# Shaping a minibinder against an archaeal Hsp20 protein

The target was an archaeal Hsp20/alpha crystallin family protein, or possibly one domain of it: MSTQYSIEDWESIVKHFKTLFDGMGEIDHTNKSIRFSSVKPDVMTSISINKNGSFDASMPLHGAEGIVDKVSFSKSNVIMTGQNLNYTYRIPPEILSKRISD

The starting design was a 67-residue minibinder: QNLNVTVRVRIPRNPPGLIEIEARRDPRTGIITMRLRFYRLLPGKPRELMAELTIRFLLEQLDKIFQ

The site centred on the edge of a target β-strand. The binder's fourth strand lay alongside it, making backbone hydrogen bonds to target Asn84, Asn86, Thr88 and Arg90. From the binder's third strand, Phe38 rested against target His62 and Arg40 formed a salt bridge with target Glu94, while binder Arg13 reached target Leu61 from a loop.

All structures and binding outcomes here were computed, and none was measured. Each design was compared with its parent, the best design up to that point. Mutations were always in the binder, and target residues are identified as such.

## The paired strands and their surroundings

The first design, Val7Ala, was predicted to leave binding about the same. Neither valine nor alanine made a steady contact with the target from this loop position, so trimming the side chain apparently had little to disturb. The parent was kept.

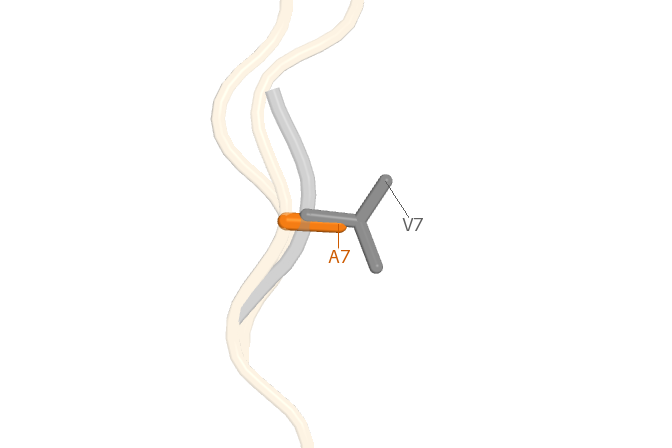
Val7Ala, with the old side chain gray and the new one orange; target residues, blue in close-ups, are too distant to appear here. These views use one predicted model apiece and draw its polar contacts as dashes; the text follows the consensus of the predictions, so the two can differ.

Phe38Asn was predicted to diminish binding sharply. The phenylalanine ring had rested against target His62, and with a small polar amide in its place, the binder could not be placed confidently. That suggested a need for nonpolar bulk at this point on the third strand.

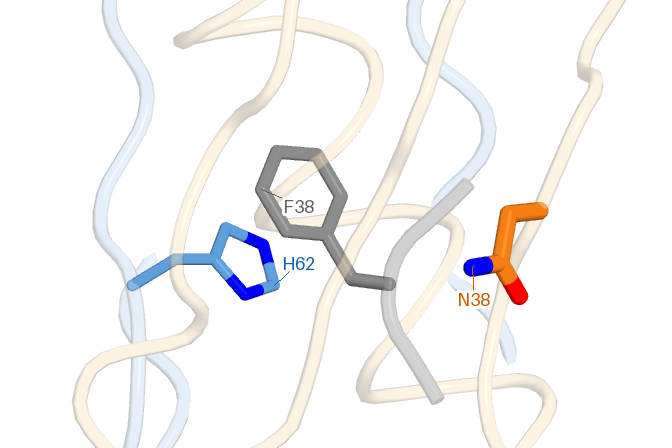
Phe38Asn, laid onto the parent's pose beside target His62.

For Glu52Lys, too, predicted binding was greatly diminished. Glu52, on the fourth strand, had paired with target Thr88, and the variant gave no reliable pose. Lysine can make the same backbone bond, so that contact did not explain the loss, though the reversed charge may have mattered.

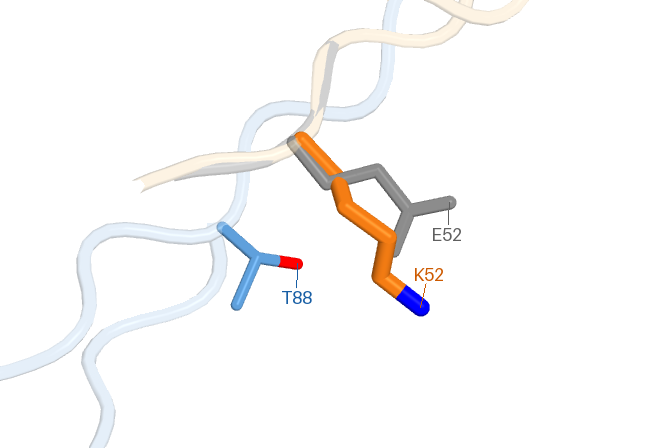
Glu52Lys, overlaid on the parent's pose with target Thr88.

Further along that strand, Leu53Asn+Thr54His was predicted to diminish binding severely. Leu53 had nestled against target Leu85 and Tyr87, and Thr54 had paired with the backbone of target Asn86. No dependable pose remained. Putting a polar group on a hydrophobic patch was a plausible cause, but the histidine could have contributed.

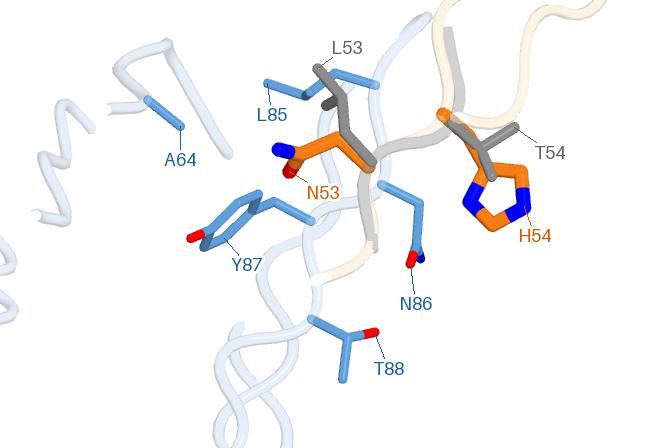
Leu53Asn+Thr54His on the parent's pose, with target Ala64 and Leu85 through Thr88.

Arg40Tyr diminished predicted binding. It traded the salt bridge to target Glu94 for contact with target Pro60. Elsewhere, binder Ile55 gained contact with target Leu85, while binder Met50 lost touch with target Pro92. The new packing apparently did not repay what was given up.

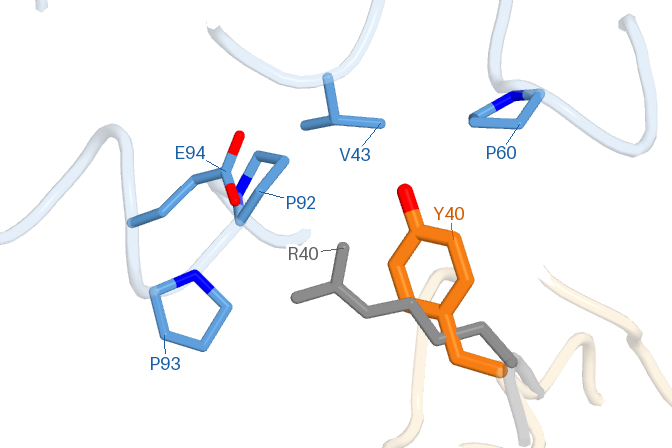
Arg40Tyr among target Val43, Pro60, Pro92, Pro93 and Glu94.

## The binder's body and the flanks of the site

Glu20Arg+Leu59Ala was predicted to boost binding greatly. Neither position, on the second strand and in the helix respectively, held a steady target contact before or after. Yet the pose shifted: binder Asn4 paired with and leaned on target Ile67, binder Val5 met target Leu85, and binder Arg13 left target Leu61. The effect seemed indirect and could not be assigned to either mutation alone. This design became the parent.

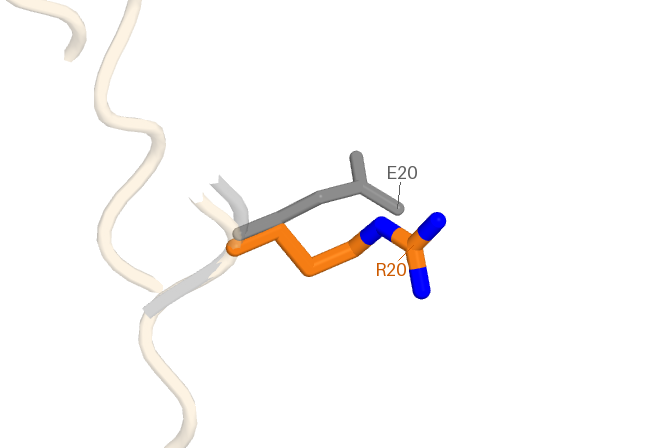
Glu20Arg, with no target residue near enough to be drawn.

With Leu18Arg+Arg56Pro, computed binding was sharply diminished. Position 18, on the second strand, only grazed target Leu61 either way. At position 56, proline still touched target Asn84 but lost the backbone pairing, and binder Ile55 came away from target Leu85. Proline has no amide hydrogen and fits poorly in a strand, so it may have frayed this end of the pairing.

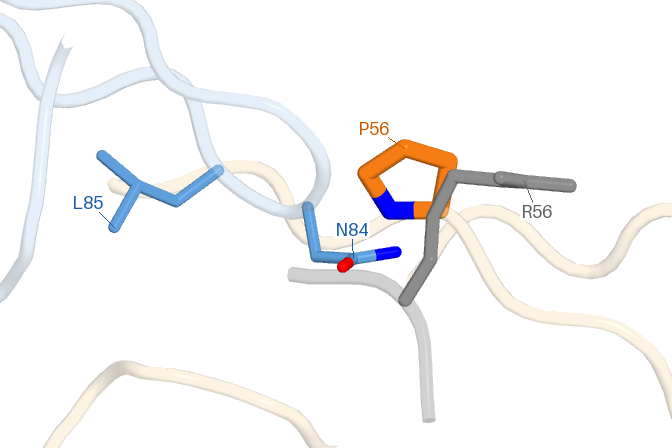
Arg56Pro beside target Asn84 and Leu85.

Arg10Leu+Arg40Ser was expected to diminish binding. From the first strand, Arg10 had hydrogen-bonded to target Ser58 and to the backbone of target Met59 and His62. Leucine retained only the backbone pairing and packing with target Leu61. Serine at 40 gave up the salt bridge to target Glu94. Both mutations removed long polar side chains, and either could have been responsible.

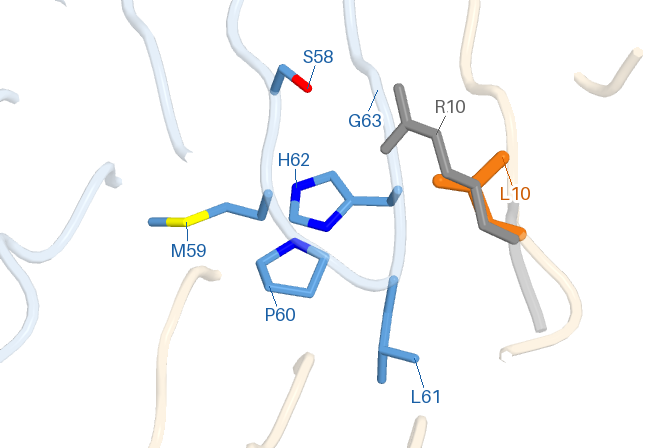
Arg10Leu along target Ser58 through Gly63.

Val7Ala+Arg40Tyr boosted predicted binding and was carried forward. Ala7 lightly brushed target Glu65, Gly66 and Leu85, while Tyr40 exchanged the salt bridge for contact with target Val43 and Pro60.

The binder's N-terminal loop also rearranged. Asn4 moved from target Ile67 to target Asn84, Thr6 took up packing and a hydrogen bond with target Ile67, and Val5 left target Leu85. Neither mutation had helped the starting design, so the benefit apparently depended on the changes adopted since.

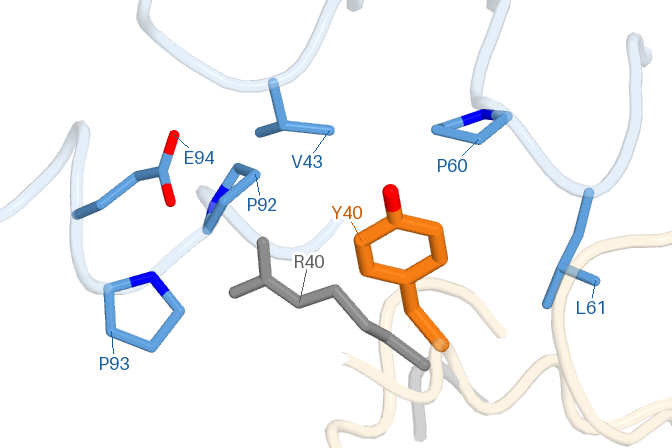
Arg40Tyr with target Val43, Pro60, Leu61 and Pro92 through Glu94.

## The N-terminal segment and the fourth strand

Arg10Asn+Ile55Arg was predicted to diminish binding heavily. In the new parent, Arg10 formed salt bridges with target Asp56 and Glu65 and paired with target Gly63, while Ile55 lay against target Leu85. The variant had no trustworthy pose. It removed a positive charge from an acidic patch and added one beside a hydrophobic residue, and either change might have been costly.

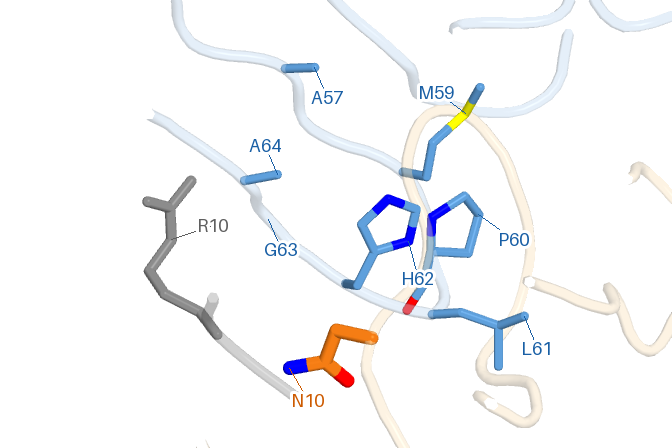
Arg10Asn, laid onto the parent's pose near target Ala57 and Met59 through Ala64.

In the N-terminal loop, Asn4Glu+Thr6Ile greatly diminished modelled binding. Asn4 had hydrogen-bonded to target Gln83 and Asn84, whereas glutamate found no steady partner. Thr6 had touched target Gly66 and Ile67 and bonded to the latter's backbone. Isoleucine, which lacks a hydroxyl, lay against target Asn84 instead. Together, the losses suggested that this loop relied on small side chains able to form hydrogen bonds.

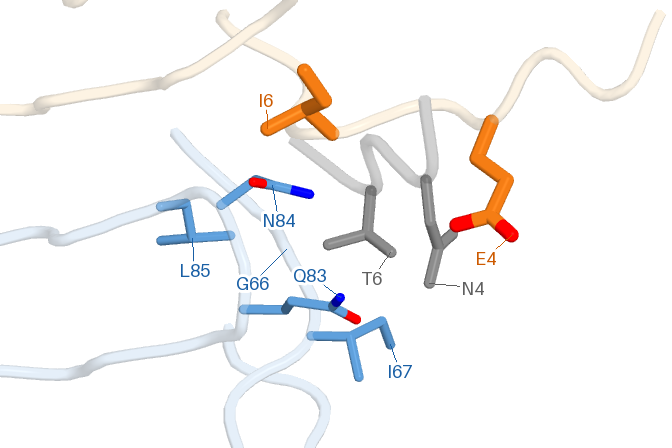
Asn4Glu+Thr6Ile with target Gly66, Ile67, Gln83, Asn84 and Leu85.

Met50Tyr+Thr54Ser left predicted binding essentially unchanged, and the parent stayed. Both fourth-strand positions kept their backbone bonds, to target Arg90 and Asn86 respectively. Tyrosine covered target Met59 and Pro92 as methionine had, and also reached target Pro93. These positions seemed able to accept new side chains while the pairing and packing survived.

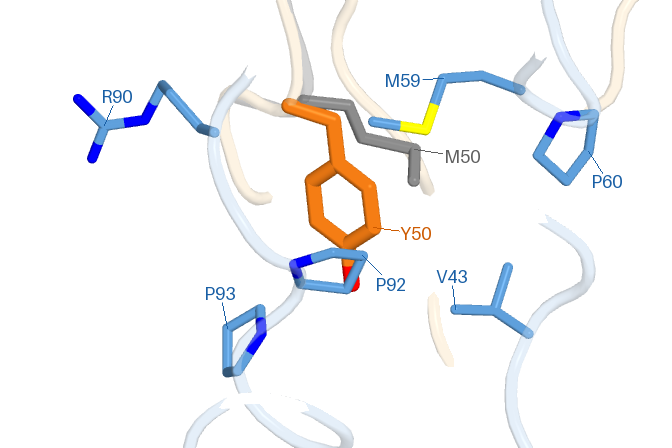
Met50Tyr among target Val43, Met59, Pro60, Arg90, Pro92 and Pro93.

The loop mutations Leu3Tyr+Gly17Trp were predicted to diminish binding steeply. Both turned glancing contacts into closer ones, with Tyr3 hydrogen-bonding to target Asn84 and Trp17 settling on target Leu61, which binder Tyr40 now also reached. However, binder Pro15 and Phe38 lost target Leu61, and binder Pro16 lost target Pro60. The added bulk may have displaced packing that was worth more.

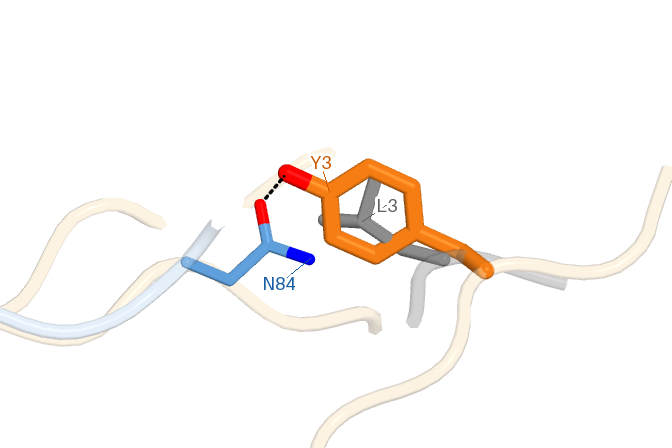
Leu3Tyr beside target Asn84.

Arg8Glu+Leu18Glu strongly diminished computed binding. On the first strand, Arg8 had paired with and lain against target Glu65, but glutamate held no steady contact. Position 18 still only skimmed target Leu61. The pose shifted, and binder Asn4 and Thr6 lost their bonds to target Asn84 and Ile67. Repulsion from target Glu65 was a reasonable explanation, although the mutations were not tried separately.

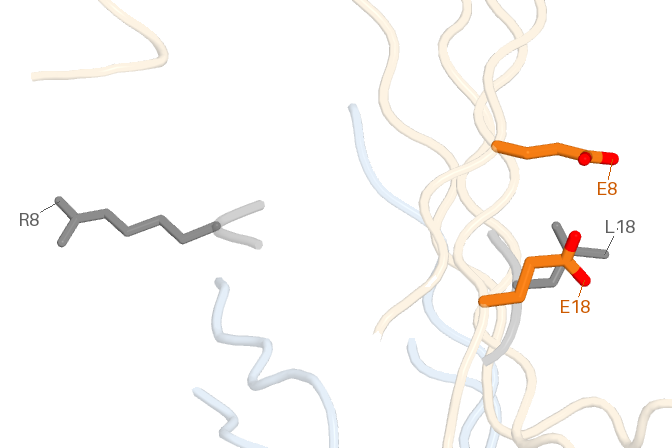
Arg8Glu+Leu18Glu, with the parent laid onto the new pose and no target residue close enough to be drawn.

## The acidic residues and the neighbouring loop

The reversion Tyr40Arg was predicted to boost binding, and it became the parent. Contact with target Val43 and Pro60 gave way to the restored salt bridge with target Glu94. Arginine had now outperformed tyrosine in two backgrounds, probably through charge pairing. This also pointed to Val7Ala as the source of the earlier joint gain, perhaps because a smaller side chain let the loop settle differently.

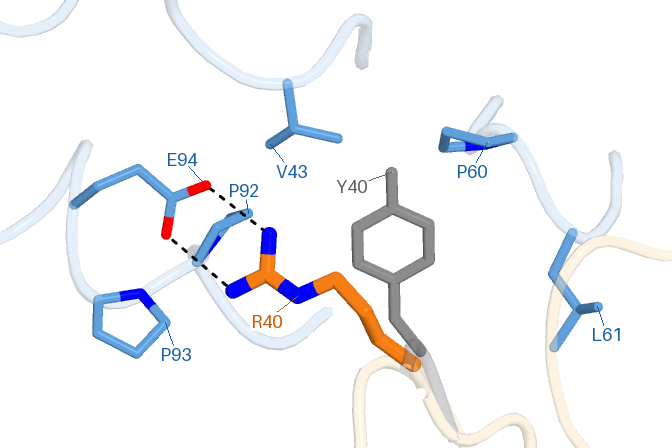
Tyr40Arg with target Val43, Pro60, Leu61 and Pro92 through Glu94.

Predicted binding held about level with Arg10His+Leu53Tyr, which was not adopted. Histidine kept the backbone pairing with target Gly63 but lost the salt bridges to target Asp56 and Glu65. Where Leu53 had touched only target Tyr87, tyrosine also reached target Ala64, Leu85 and Asn86 and bonded to the backbone of target Glu65. Binder Arg8 and Ile55 lost packing. Gains may have offset losses, or the Arg10 salt bridges may have been dispensable.

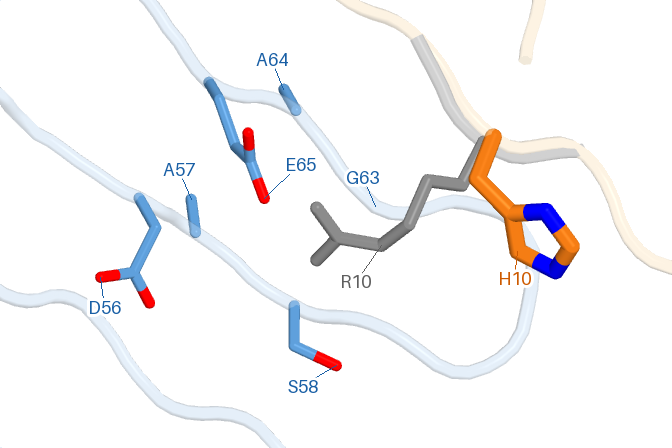
Arg10His near target Asp56 through Ser58 and Gly63 through Glu65.

Phe38Val was expected to diminish binding. Valine still touched target Leu61 and His62, and the changes elsewhere were mixed, so the contacts alone offered no clear explanation. Taken with the asparagine result, it suggested that a broad ring covered this surface better than a smaller side chain, whether polar or nonpolar.

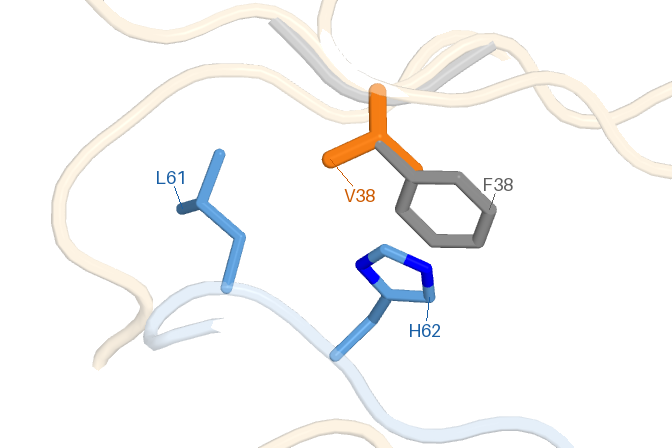
Phe38Val against target Leu61 and His62.

## The end of the fourth strand

On its own, Arg56Pro diminished predicted binding. Arginine had engaged target Asn84 through backbone pairing, side-chain hydrogen bonding and packing, and proline kept only the packing. Binder Ile55 again lost target Leu85, although binder Ala7 gained it, and binder Thr6 lost target Gly66. This supported the idea that proline loosened the end of the strand.

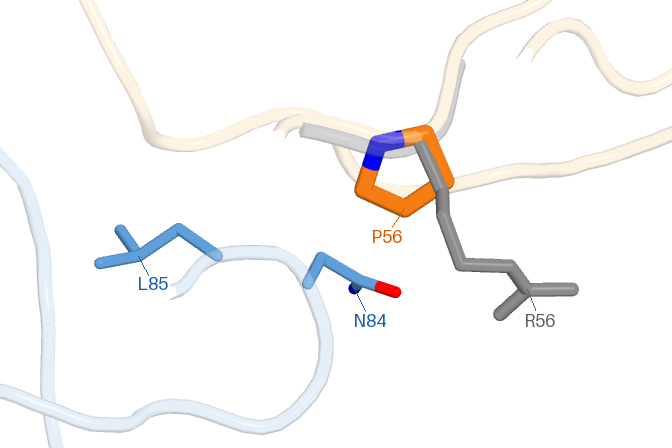
Arg56Pro with target Asn84 and Leu85.

Leu3Val+Arg56Met was predicted to diminish binding greatly. Position 3 remained in only faint contact with target Asn84. Methionine preserved the backbone pairing and packing with that residue but lost the side-chain hydrogen bond, and binder Thr6 slipped from target Gly66. Arginine's polar tip may have mattered, but these modest changes did not fully account for so large a loss.

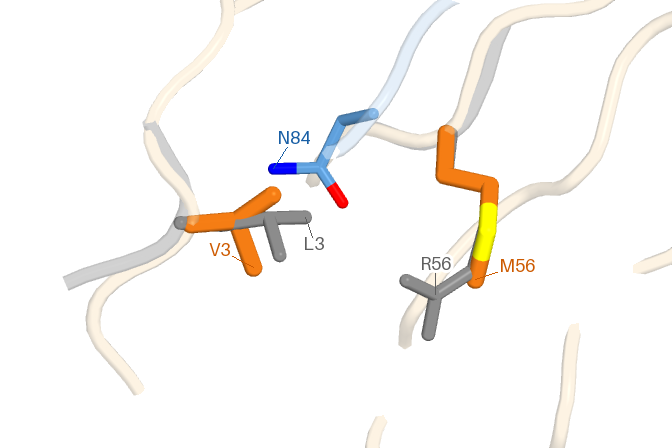
Leu3Val+Arg56Met around target Asn84.

## The whole interface

The best design was the one produced by the Tyr40Arg reversion. It differed from the start by Val7Ala+Glu20Arg+Leu59Ala, which together were predicted to boost binding greatly, and its interface was modelled with confidence. None of these residues was a main contact, so they probably acted by changing how the rest of the binder met the target.

Its sequence was: QNLNVTARVRIPRNPPGLIRIEARRDPRTGIITMRLRFYRLLPGKPRELMAELTIRFLAEQLDKIFQ

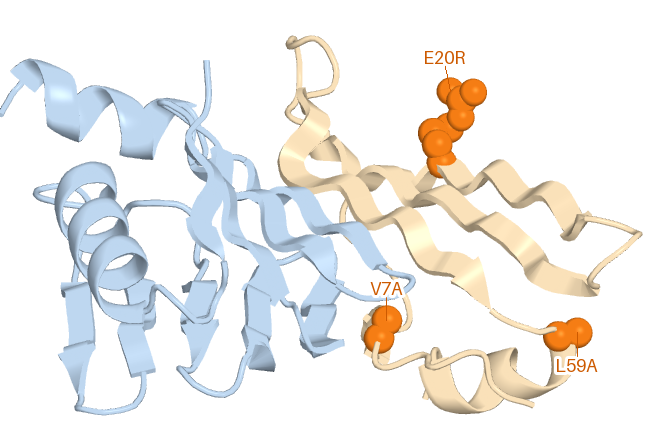
The final complex, with the target pale blue, the binder pale orange and the side chains that differ from the start shown as orange spheres.

The predictions favored a binder that paired its backbone with two stretches of the target. Binder residues 50 to 56 ran along target Arg90 to Asn84, and binder Arg8 and Arg10 paired with target Glu65 and Gly63. Nonpolar or aromatic side chains at binder positions 50, 53 and 55 covered target Met59, Pro92, Tyr87 and Leu85. Phenylalanine was preferred at 38, against target Leu61 and His62, with binder Pro12, Pro15, Pro16 and Ile19 also gathered around that leucine.

Among the polar contacts, the clearest predicted preference was for arginine at 40, facing target Glu94. Designs with paired mutations suggested, less firmly, keeping Asn4 and Thr6 for their hydrogen bonds, Arg8 beside target Glu65 and Arg56 beside target Asn84. Alanine was favored at 7 once Arg20 and Ala59 were present.

The predictions argued against proline at 56, smaller side chains at 38 and lysine at 52. More tentatively, they disfavored asparagine at 53 or arginine at 55 on the hydrophobic patch, an acidic residue facing target Glu65, and bulky loop residues that crowded the packing around target Leu61.